The target is a stress-response A/B barrel domain-containing protein from Agaricomycetes, and the sequence here may be just one domain of it. The binder is a nanobody.

Target sequence: MSTTSADPAISRFLGFKFKEGTTDEQKANAVKGLFKLYEDLARYVNQGPVGGKSLAQGPSRRFDYMFTVEFKNAAARDAFSASPEHEGGKTRLAPIVEDVLAYDYVKEEYGF

Starting nanobody: EVQLVESGGGLVQAGGSLRLSCVASGITDDDFVGAWYRQPPGNERDWVATINKSGTDYADSVKGRFTVSRDNAKNTLYLQMNSLEPEDTATYYCWDNKNKIWGQGTLVTVSS

In silico complex, binder last:
């Protein structure tokens, strides 16, 4: 019934909504910056970012780009968030980003 | 006003040791995240070591030679550097995540 990992990897679902008027070049540069951030902090990361531009249409479209990442464990996720590289990334995105979604979870296996 | 002050840098021969200190307000509890970075002459600032509630972590180039520690009573972060090599020559900076600040740096020069 119960299965637990003492130190499980942490998955993150990440979404970005850009402010109205943000150019395609600005969005591309923001995505490039995101990849650079994860490269610089690769020591904390098992996988990602993997993702791209949203295919959502109509009123259900809330975010422009979506990515998944996996951190090595909770300590790695916390150290990633506490880094000067992460702080610099937030500062660079602030002028063009309207909203950010970040949900963390532990992958579960369902016996179906 | 919060400031970080690094000290302990200097000139040392290869194979020698130095202990760097970083004094800051706000390093007072088990949740704090502190880190050491270094900037070799003409290069970007590189990660060296991190300490947080989950433990310590080190760049591959310094593992086994450097030890990061803290003394919360003195609000001080330390970096013990042993078996120093000429490629360890750099200005060493501390980072305090609570206050989102860098210190001014302390120069370490390792001669052959």
């Amino acid at each position: 019934m119960s299965t637990t990992s003492a130190d499980p990897a942490i998955s993150r679902f990440l979404g970005f909504k850009f402010k109205e008027g943000t150019t395609d070049e600005q969005k591309a540069n923001a995505v490039k910056g995101l990849f650079k951030l994860y490269e610089d902090l690769a020591r904390y990361v098992n996988q990602g970012p993997v993702g791209g531009k949203s295919l959502a249409q109509g009123p259900s479209r809330r975010f422009d780009y979506m990515f998944t990442v996996e951190f090595k464990n909770a300590a790695a996720r916390d150290a990633f968030s506490a880094s000067p590289e992460h702080e610099g990334g937030k500062t660079r995105l602030a002028p063009i980003v309207e909203d950010v979604l970040a949900y963390d979870y532990v992958k579960e296996e369902y016996g179906f | 006003e919060v400031q970080l002050v690094e000290s302990g840098g200097g000139l040392v021969q290869a194979g020698g040791s130095l202990r760097l200190s970083c004094v800051a307000s706000g390093i007072t509890d088990d949740d704090f995240v502190g880190a050491w970075y270094r900037q070799p002459p003409g290069n970007e600032r590189d990660w060296v070591a991190t300490i947080n509630k989950s433990g310590t972590d080190y760049a591959d180039s310094v593992k086994g030679r450097f030890t990061v520690s803290r003394d919360n009573a003195k609000n001080t972060l330390y970096l013990q550097m042993n078996s120093l090599e000429p490629e360890d020559t750099a200005t060493y900076y501390c980072w305090d995540n609570k206050n989102k600040i860098w210190g001014q740096g302390t120069l370490v020069t390792v001669s052959s």

The target's site is mostly helical, comprising R43, Y44 and much of the stretch from A74 to K90. Numbering is sequential along each chain and follows no antibody scheme. Every structure and binding outcome here is computed, not measured. Each variant carries substitutions in the nanobody and is compared with the parent sequence, the best design so far.

What does S54T do in CDR2?

Result: Predicted binding is much weaker. S54 only grazes target A75, yet the threonine variant has no reliable docked position. So faint a contact does not explain the loss.

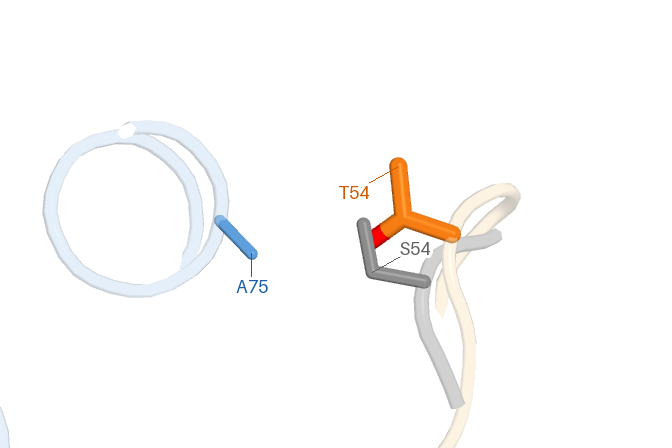
Close-up of S54T near target A75, with the old side chain gray, the new one orange and target residues blue. Here and below, any dashes link polar atoms that lie close in one sampled model; the description keeps to bonds found in a majority of the models.

What happens with W95T in CDR3?

Result: This variant has far weaker predicted binding. W95 hydrogen-bonds to the backbone of target A82 and rests against S83, P84 and E87. Threonine probably cannot replace that broad ring, and no convincing complex forms.

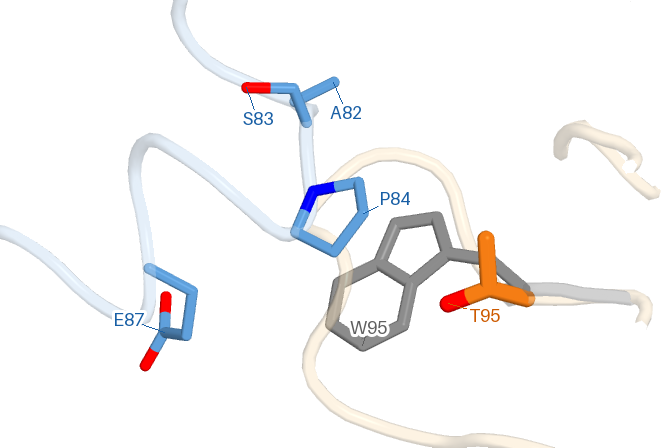
W95T with target A82, S83, P84 and E87.

How does D57L in CDR2 fare?

Result: Predicted binding is stronger, and the variant becomes the parent sequence. Aspartate hardly reaches target Y44, whereas leucine packs against Y44 and A75, plausibly because a nonpolar side chain suits their ring and methyl group. Nanobody W47 gains packing and a hydrogen bond with Y44, and nanobody N52 bonds to the A75 backbone.

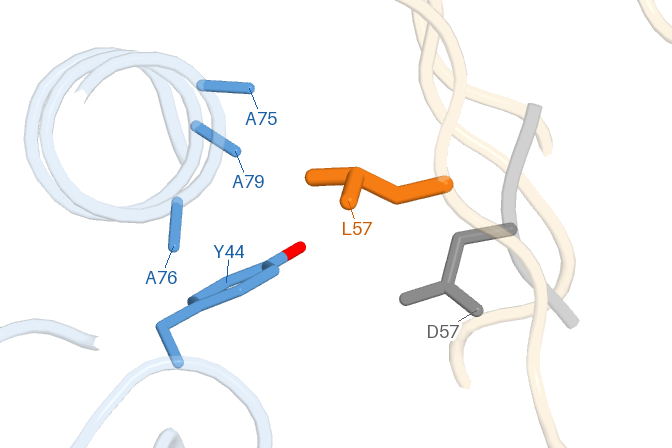
D57L with target Y44, A75, A76 and A79.

What about N52K in CDR2 together with N97S in CDR3?

Result: The pair makes predicted binding much weaker. In the parent, N52 bonds to the backbone of target A75 and N97 touches target A82. The variant cannot be placed with confidence, and this comparison does not separate the two substitutions.

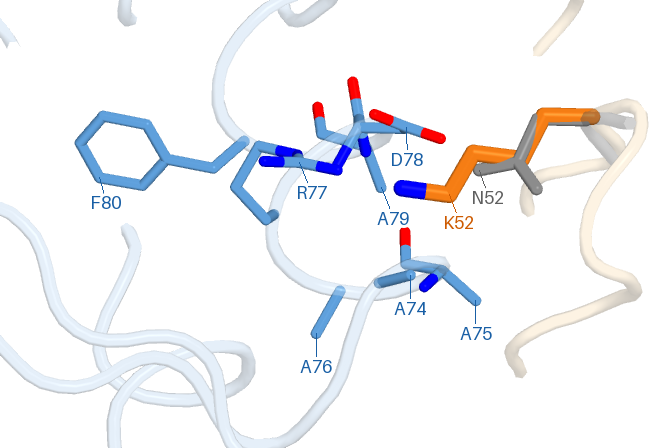
N52K beside target residues A74 to F80.

What does L57W bring?

Result: Far weaker predicted binding. Leucine fits against target Y44 and A75, but tryptophan yields no dependable pose, perhaps because its double ring is too bulky.

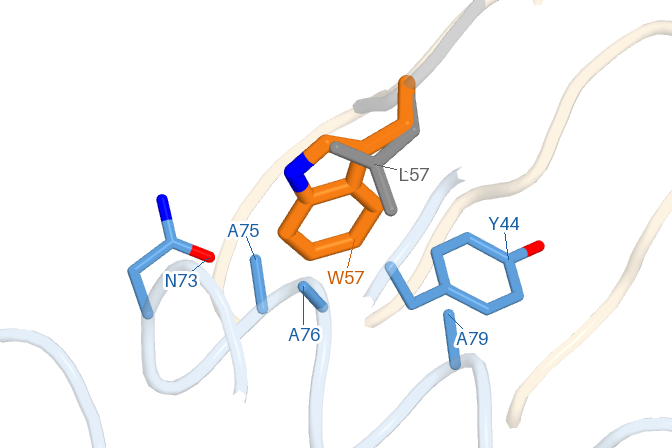
L57W with target Y44, A75 and A79.

And L57F?

Result: Predicted binding is again much weaker, with no settled pose. A rigid ring seems a poor replacement for leucine against target Y44 and A75, even though both side chains are hydrophobic.

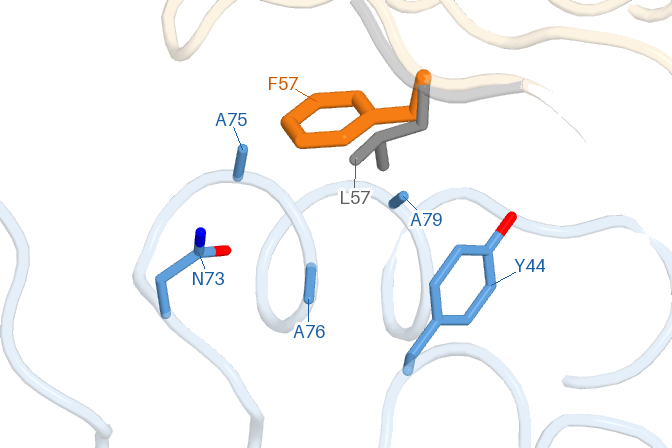
L57F with target Y44, A75 and A79.

How does S54Y compare?

Result: Binding is predicted to be stronger, so S54Y joins the parent sequence. In the L57 background, serine touches target A74 and A75 and hydrogen-bonds to D78. Tyrosine packs against all three, while nanobody N52 picks up a hydrogen bond to D78. The ring probably helps by covering more of this alanine-rich helix.

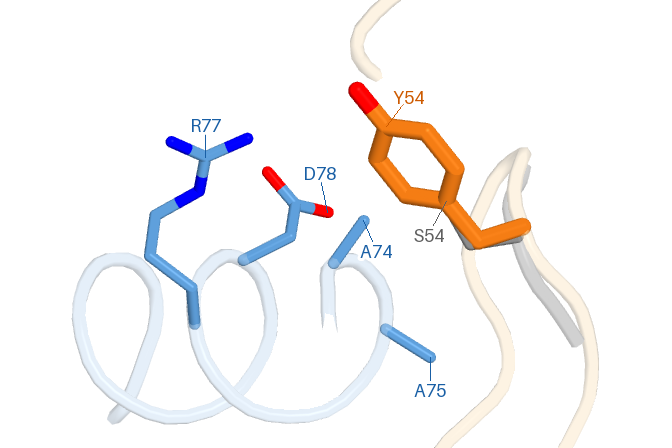
S54Y with target A74, A75, R77 and D78.

What follows from N52H?

Result: Predicted binding becomes far weaker. Histidine touches only target A75, giving up asparagine's hydrogen bonds to the A75 backbone and D78. Nanobody Y54 also loses target A74 and D78, suggesting that a larger residue at 52 disturbs its neighbour.

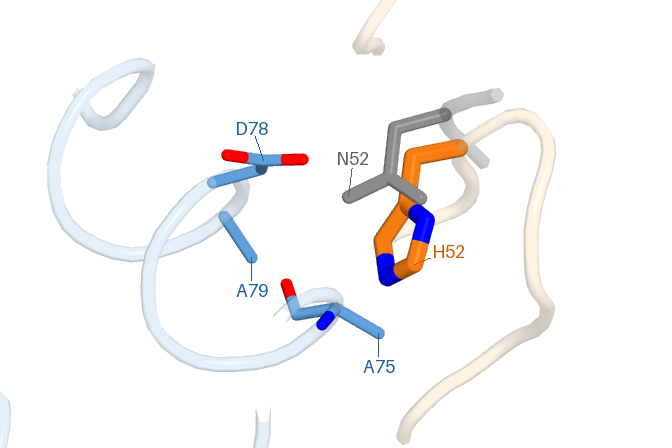
N52H with target A75, D78 and A79.

What if L57E is paired with K100L in CDR3?

Result: Predicted binding is much weaker. The pair puts a charge where leucine meets target Y44 and A75, and removes the lysine that forms a salt bridge with target E87. Either could account for the lack of a credible complex.

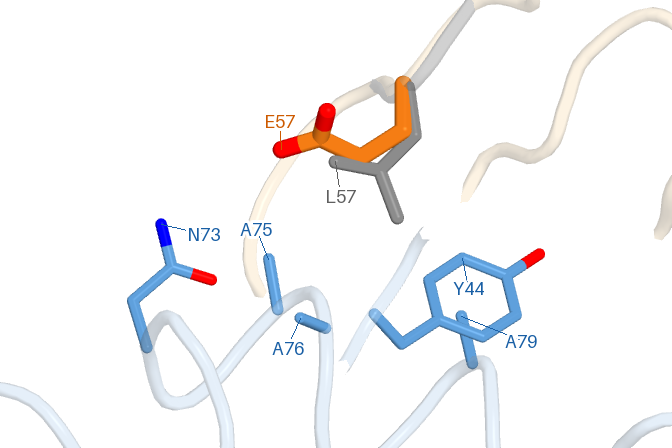
L57E with target Y44, A75 and A79.

How do Y54F and L57M fare together?

Result: Predicted binding is about the same, and the parent stays. Phenylalanine keeps tyrosine's contacts with target A74, A75 and D78, so the hydroxyl appears dispensable. Flexible methionine keeps target Y44 and A75 and adds A79, while nanobody T50 gains a hydrogen bond to Y44.

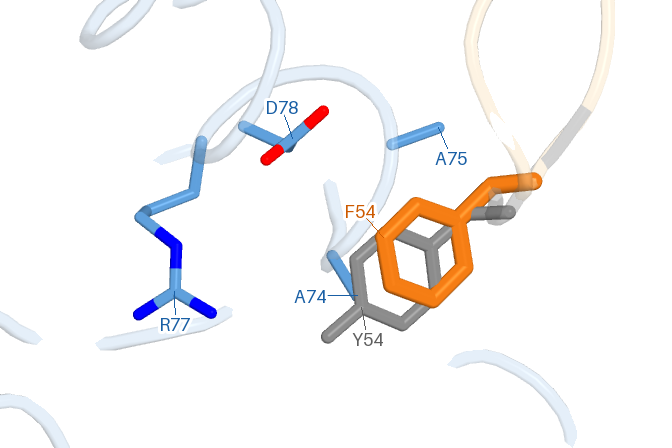
Y54F with target A74, A75, R77 and D78.

What about Y54N with L57F?

Result: This combination gives far weaker predicted binding. With no trustworthy pose, the parent's packing on target Y44, A74, A75 and D78 has no clear replacement. L57F alone has a similar effect in the earlier parent, so little can be said about Y54N.

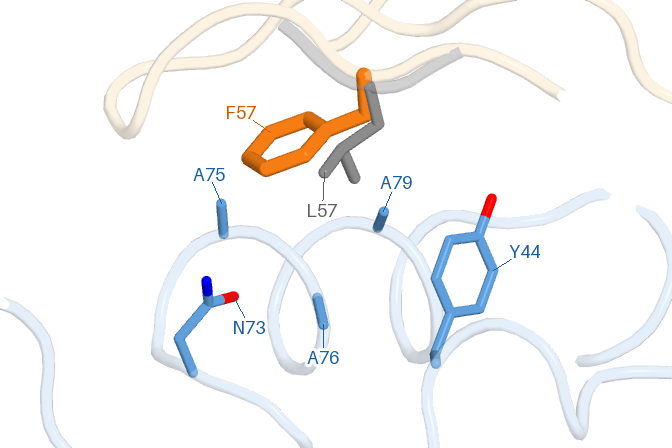
L57F with target Y44, A75 and A79.

What happens when N52T accompanies N97S?

Result: Predicted binding is stronger, and both substitutions enter the parent sequence. Threonine trades asparagine's two hydrogen bonds for packing on target A75, D78 and A79, which may suit its compact, methyl-bearing shape. S97 touches target A82, as N97 does. Nanobody T50 now meets target A79, while nanobody K100 comes near the like-charged target K90. Neither substitution can be credited alone, but since N97S is tolerated here, lysine is the likelier problem in the earlier N52K pair.

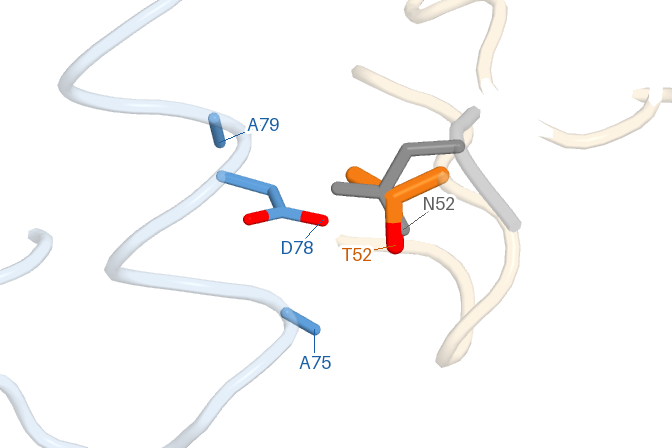
N52T with target A75, D78 and A79.

What do Y54H and L57D do together?

Result: They leave predicted binding much weaker. Histidine retains only target A75 of tyrosine's three partners, and aspartate merely brushes target Y44. Nanobody W47 loses Y44 and T50 loses target A79, although W95 gains target E87. The CDR2 side of the interface seems to loosen, and either substitution may contribute.

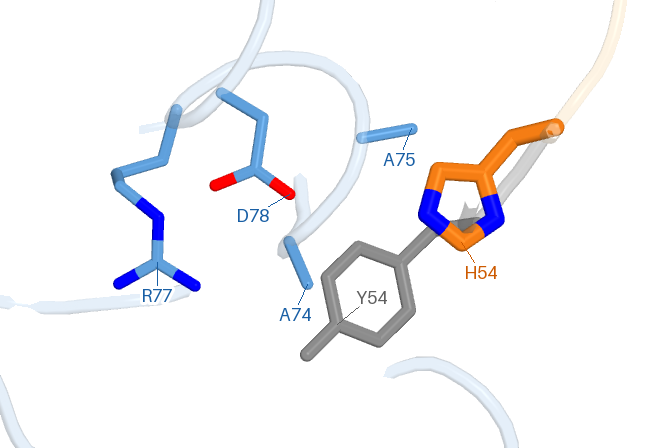
Y54H with target A74, A75, R77 and D78.

How does Y54R fare?

Result: Predicted binding is weaker. Arginine keeps target A74 and A75 and replaces packing on D78 with a salt bridge, but sits near the positive target R77, which may offset the attraction. Nanobody T52 loses A75, though T50 gains a hydrogen bond to target Y44 and K100 no longer lies near target K90.

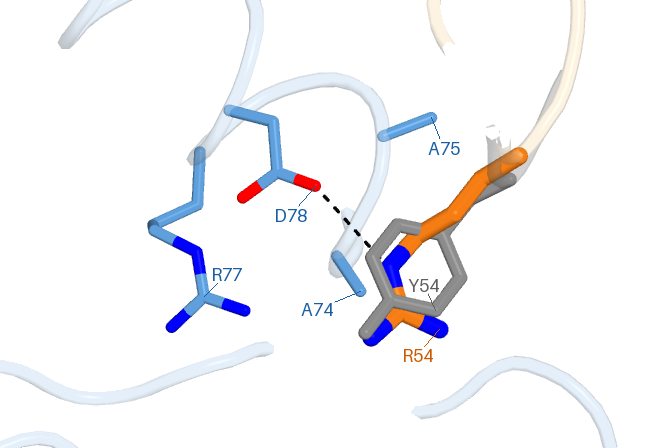
Y54R with target A74, A75, R77 and D78.

And Y54K?

Result: Lysine also gives weaker predicted binding. It likewise touches target A74 and A75, pairs with D78 and approaches R77, with nanobody T52 again losing A75. Both variants suggest that a neutral ring serves better than a positive charge here.

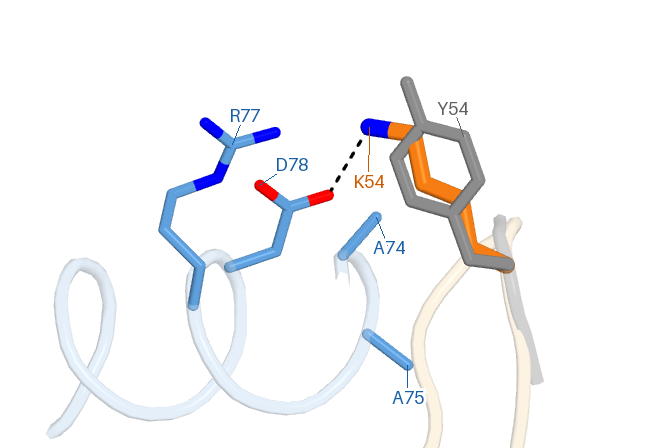
Y54K with target A74, A75, R77 and D78.

What is the effect of L57Q?

Result: Predicted binding is far weaker. Glutamine holds on to target Y44 but loses A75, and a new hydrogen bond from nanobody T50 to Y44 does not compensate. Even an uncharged polar group seems ill suited to this nonpolar spot.

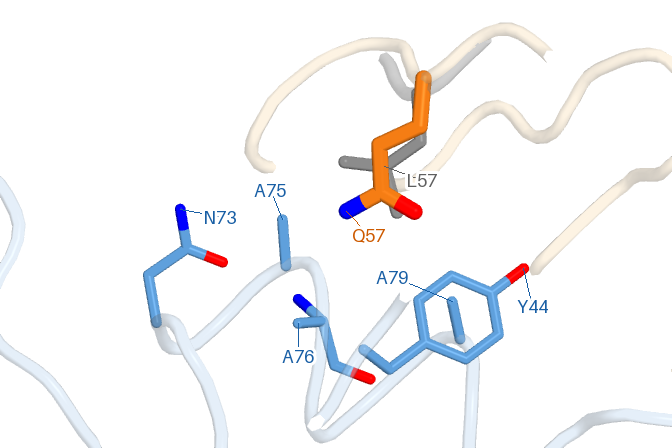
L57Q with target Y44, A75 and A79.

What does V33L do in CDR1?

Result: The variant has weaker predicted binding. Valine contacts both target D78 and A82, whereas leucine keeps only A82. Nanobody T52 also loses target A79, perhaps because the longer side chain shifts the fit.

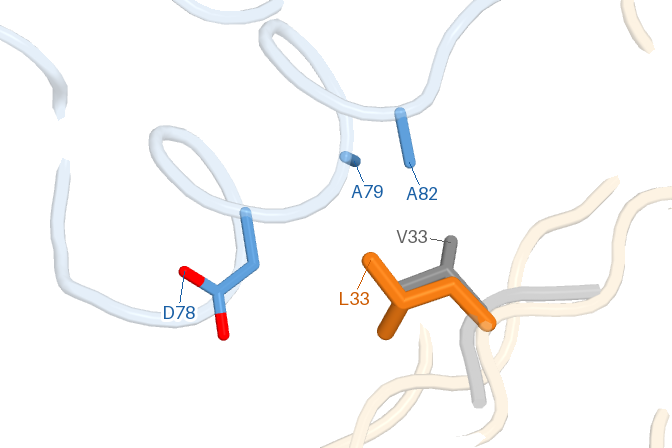
V33L with target D78, A79 and A82.

And V33M?

Result: Predicted binding is weaker here too. Methionine keeps target D78 but loses A82, and nanobody T52 loses target A75. Both longer residues make fewer contacts than valine, which suggests limited room.

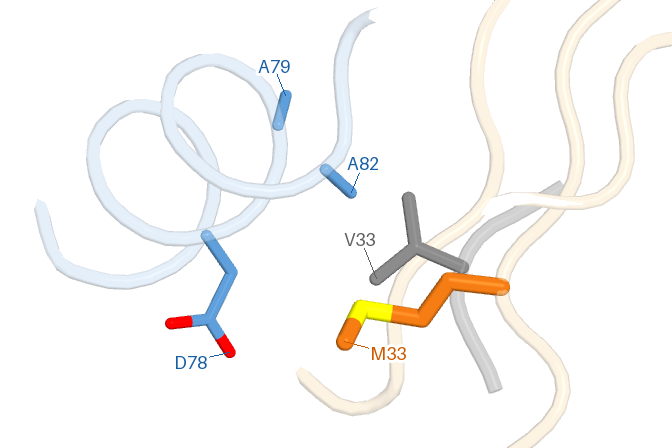
V33M with target D78, A79 and A82.

The best design overall carries N52T, S54Y, D57L and N97S. Its predicted binding is far stronger than that of the starting nanobody, and its interface is modelled with confidence.

Final sequence: EVQLVESGGGLVQAGGSLRLSCVASGITDDDFVGAWYRQPPGNERDWVATITKYGTLYADSVKGRFTVSRDNAKNTLYLQMNSLEPEDTATYYCWDSKNKIWGQGTLVTVSS

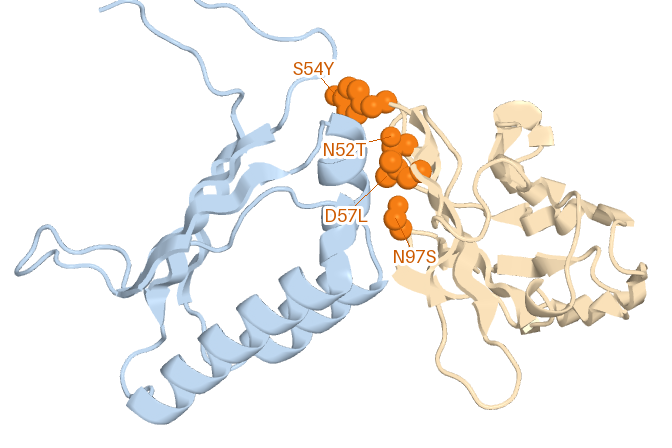
The whole final complex, with the target pale blue, the nanobody pale orange and side chains that differ from the start as orange spheres.

What does this target want from a binder? The predictions favor close, largely nonpolar packing along its alanine-rich helix. That means a nonaromatic hydrophobic residue at nanobody position 57, against target Y44 and A75, and an aromatic ring at 54, over target A74, A75 and D78. Leucine and tyrosine fill these roles, with methionine and phenylalanine comparable as a pair. Compact residues suit the other helix-facing positions: threonine at 52, modelled together with serine at 97, and valine at 33.

The predictions also favor keeping nanobody W95 against target A82 to P84. Nanobody K100 pairs with target E87, though it is never varied alone. The unvaried framework completes the interface, with W47 on target R43 and Y44, Y37 on target P84 and E85, and W102 on P84.

The choices to avoid, by these predictions, are rings or polar groups at 57, threonine or a positive charge at 54, histidine and probably lysine at 52, longer side chains at 33, and shrinking W95 to threonine.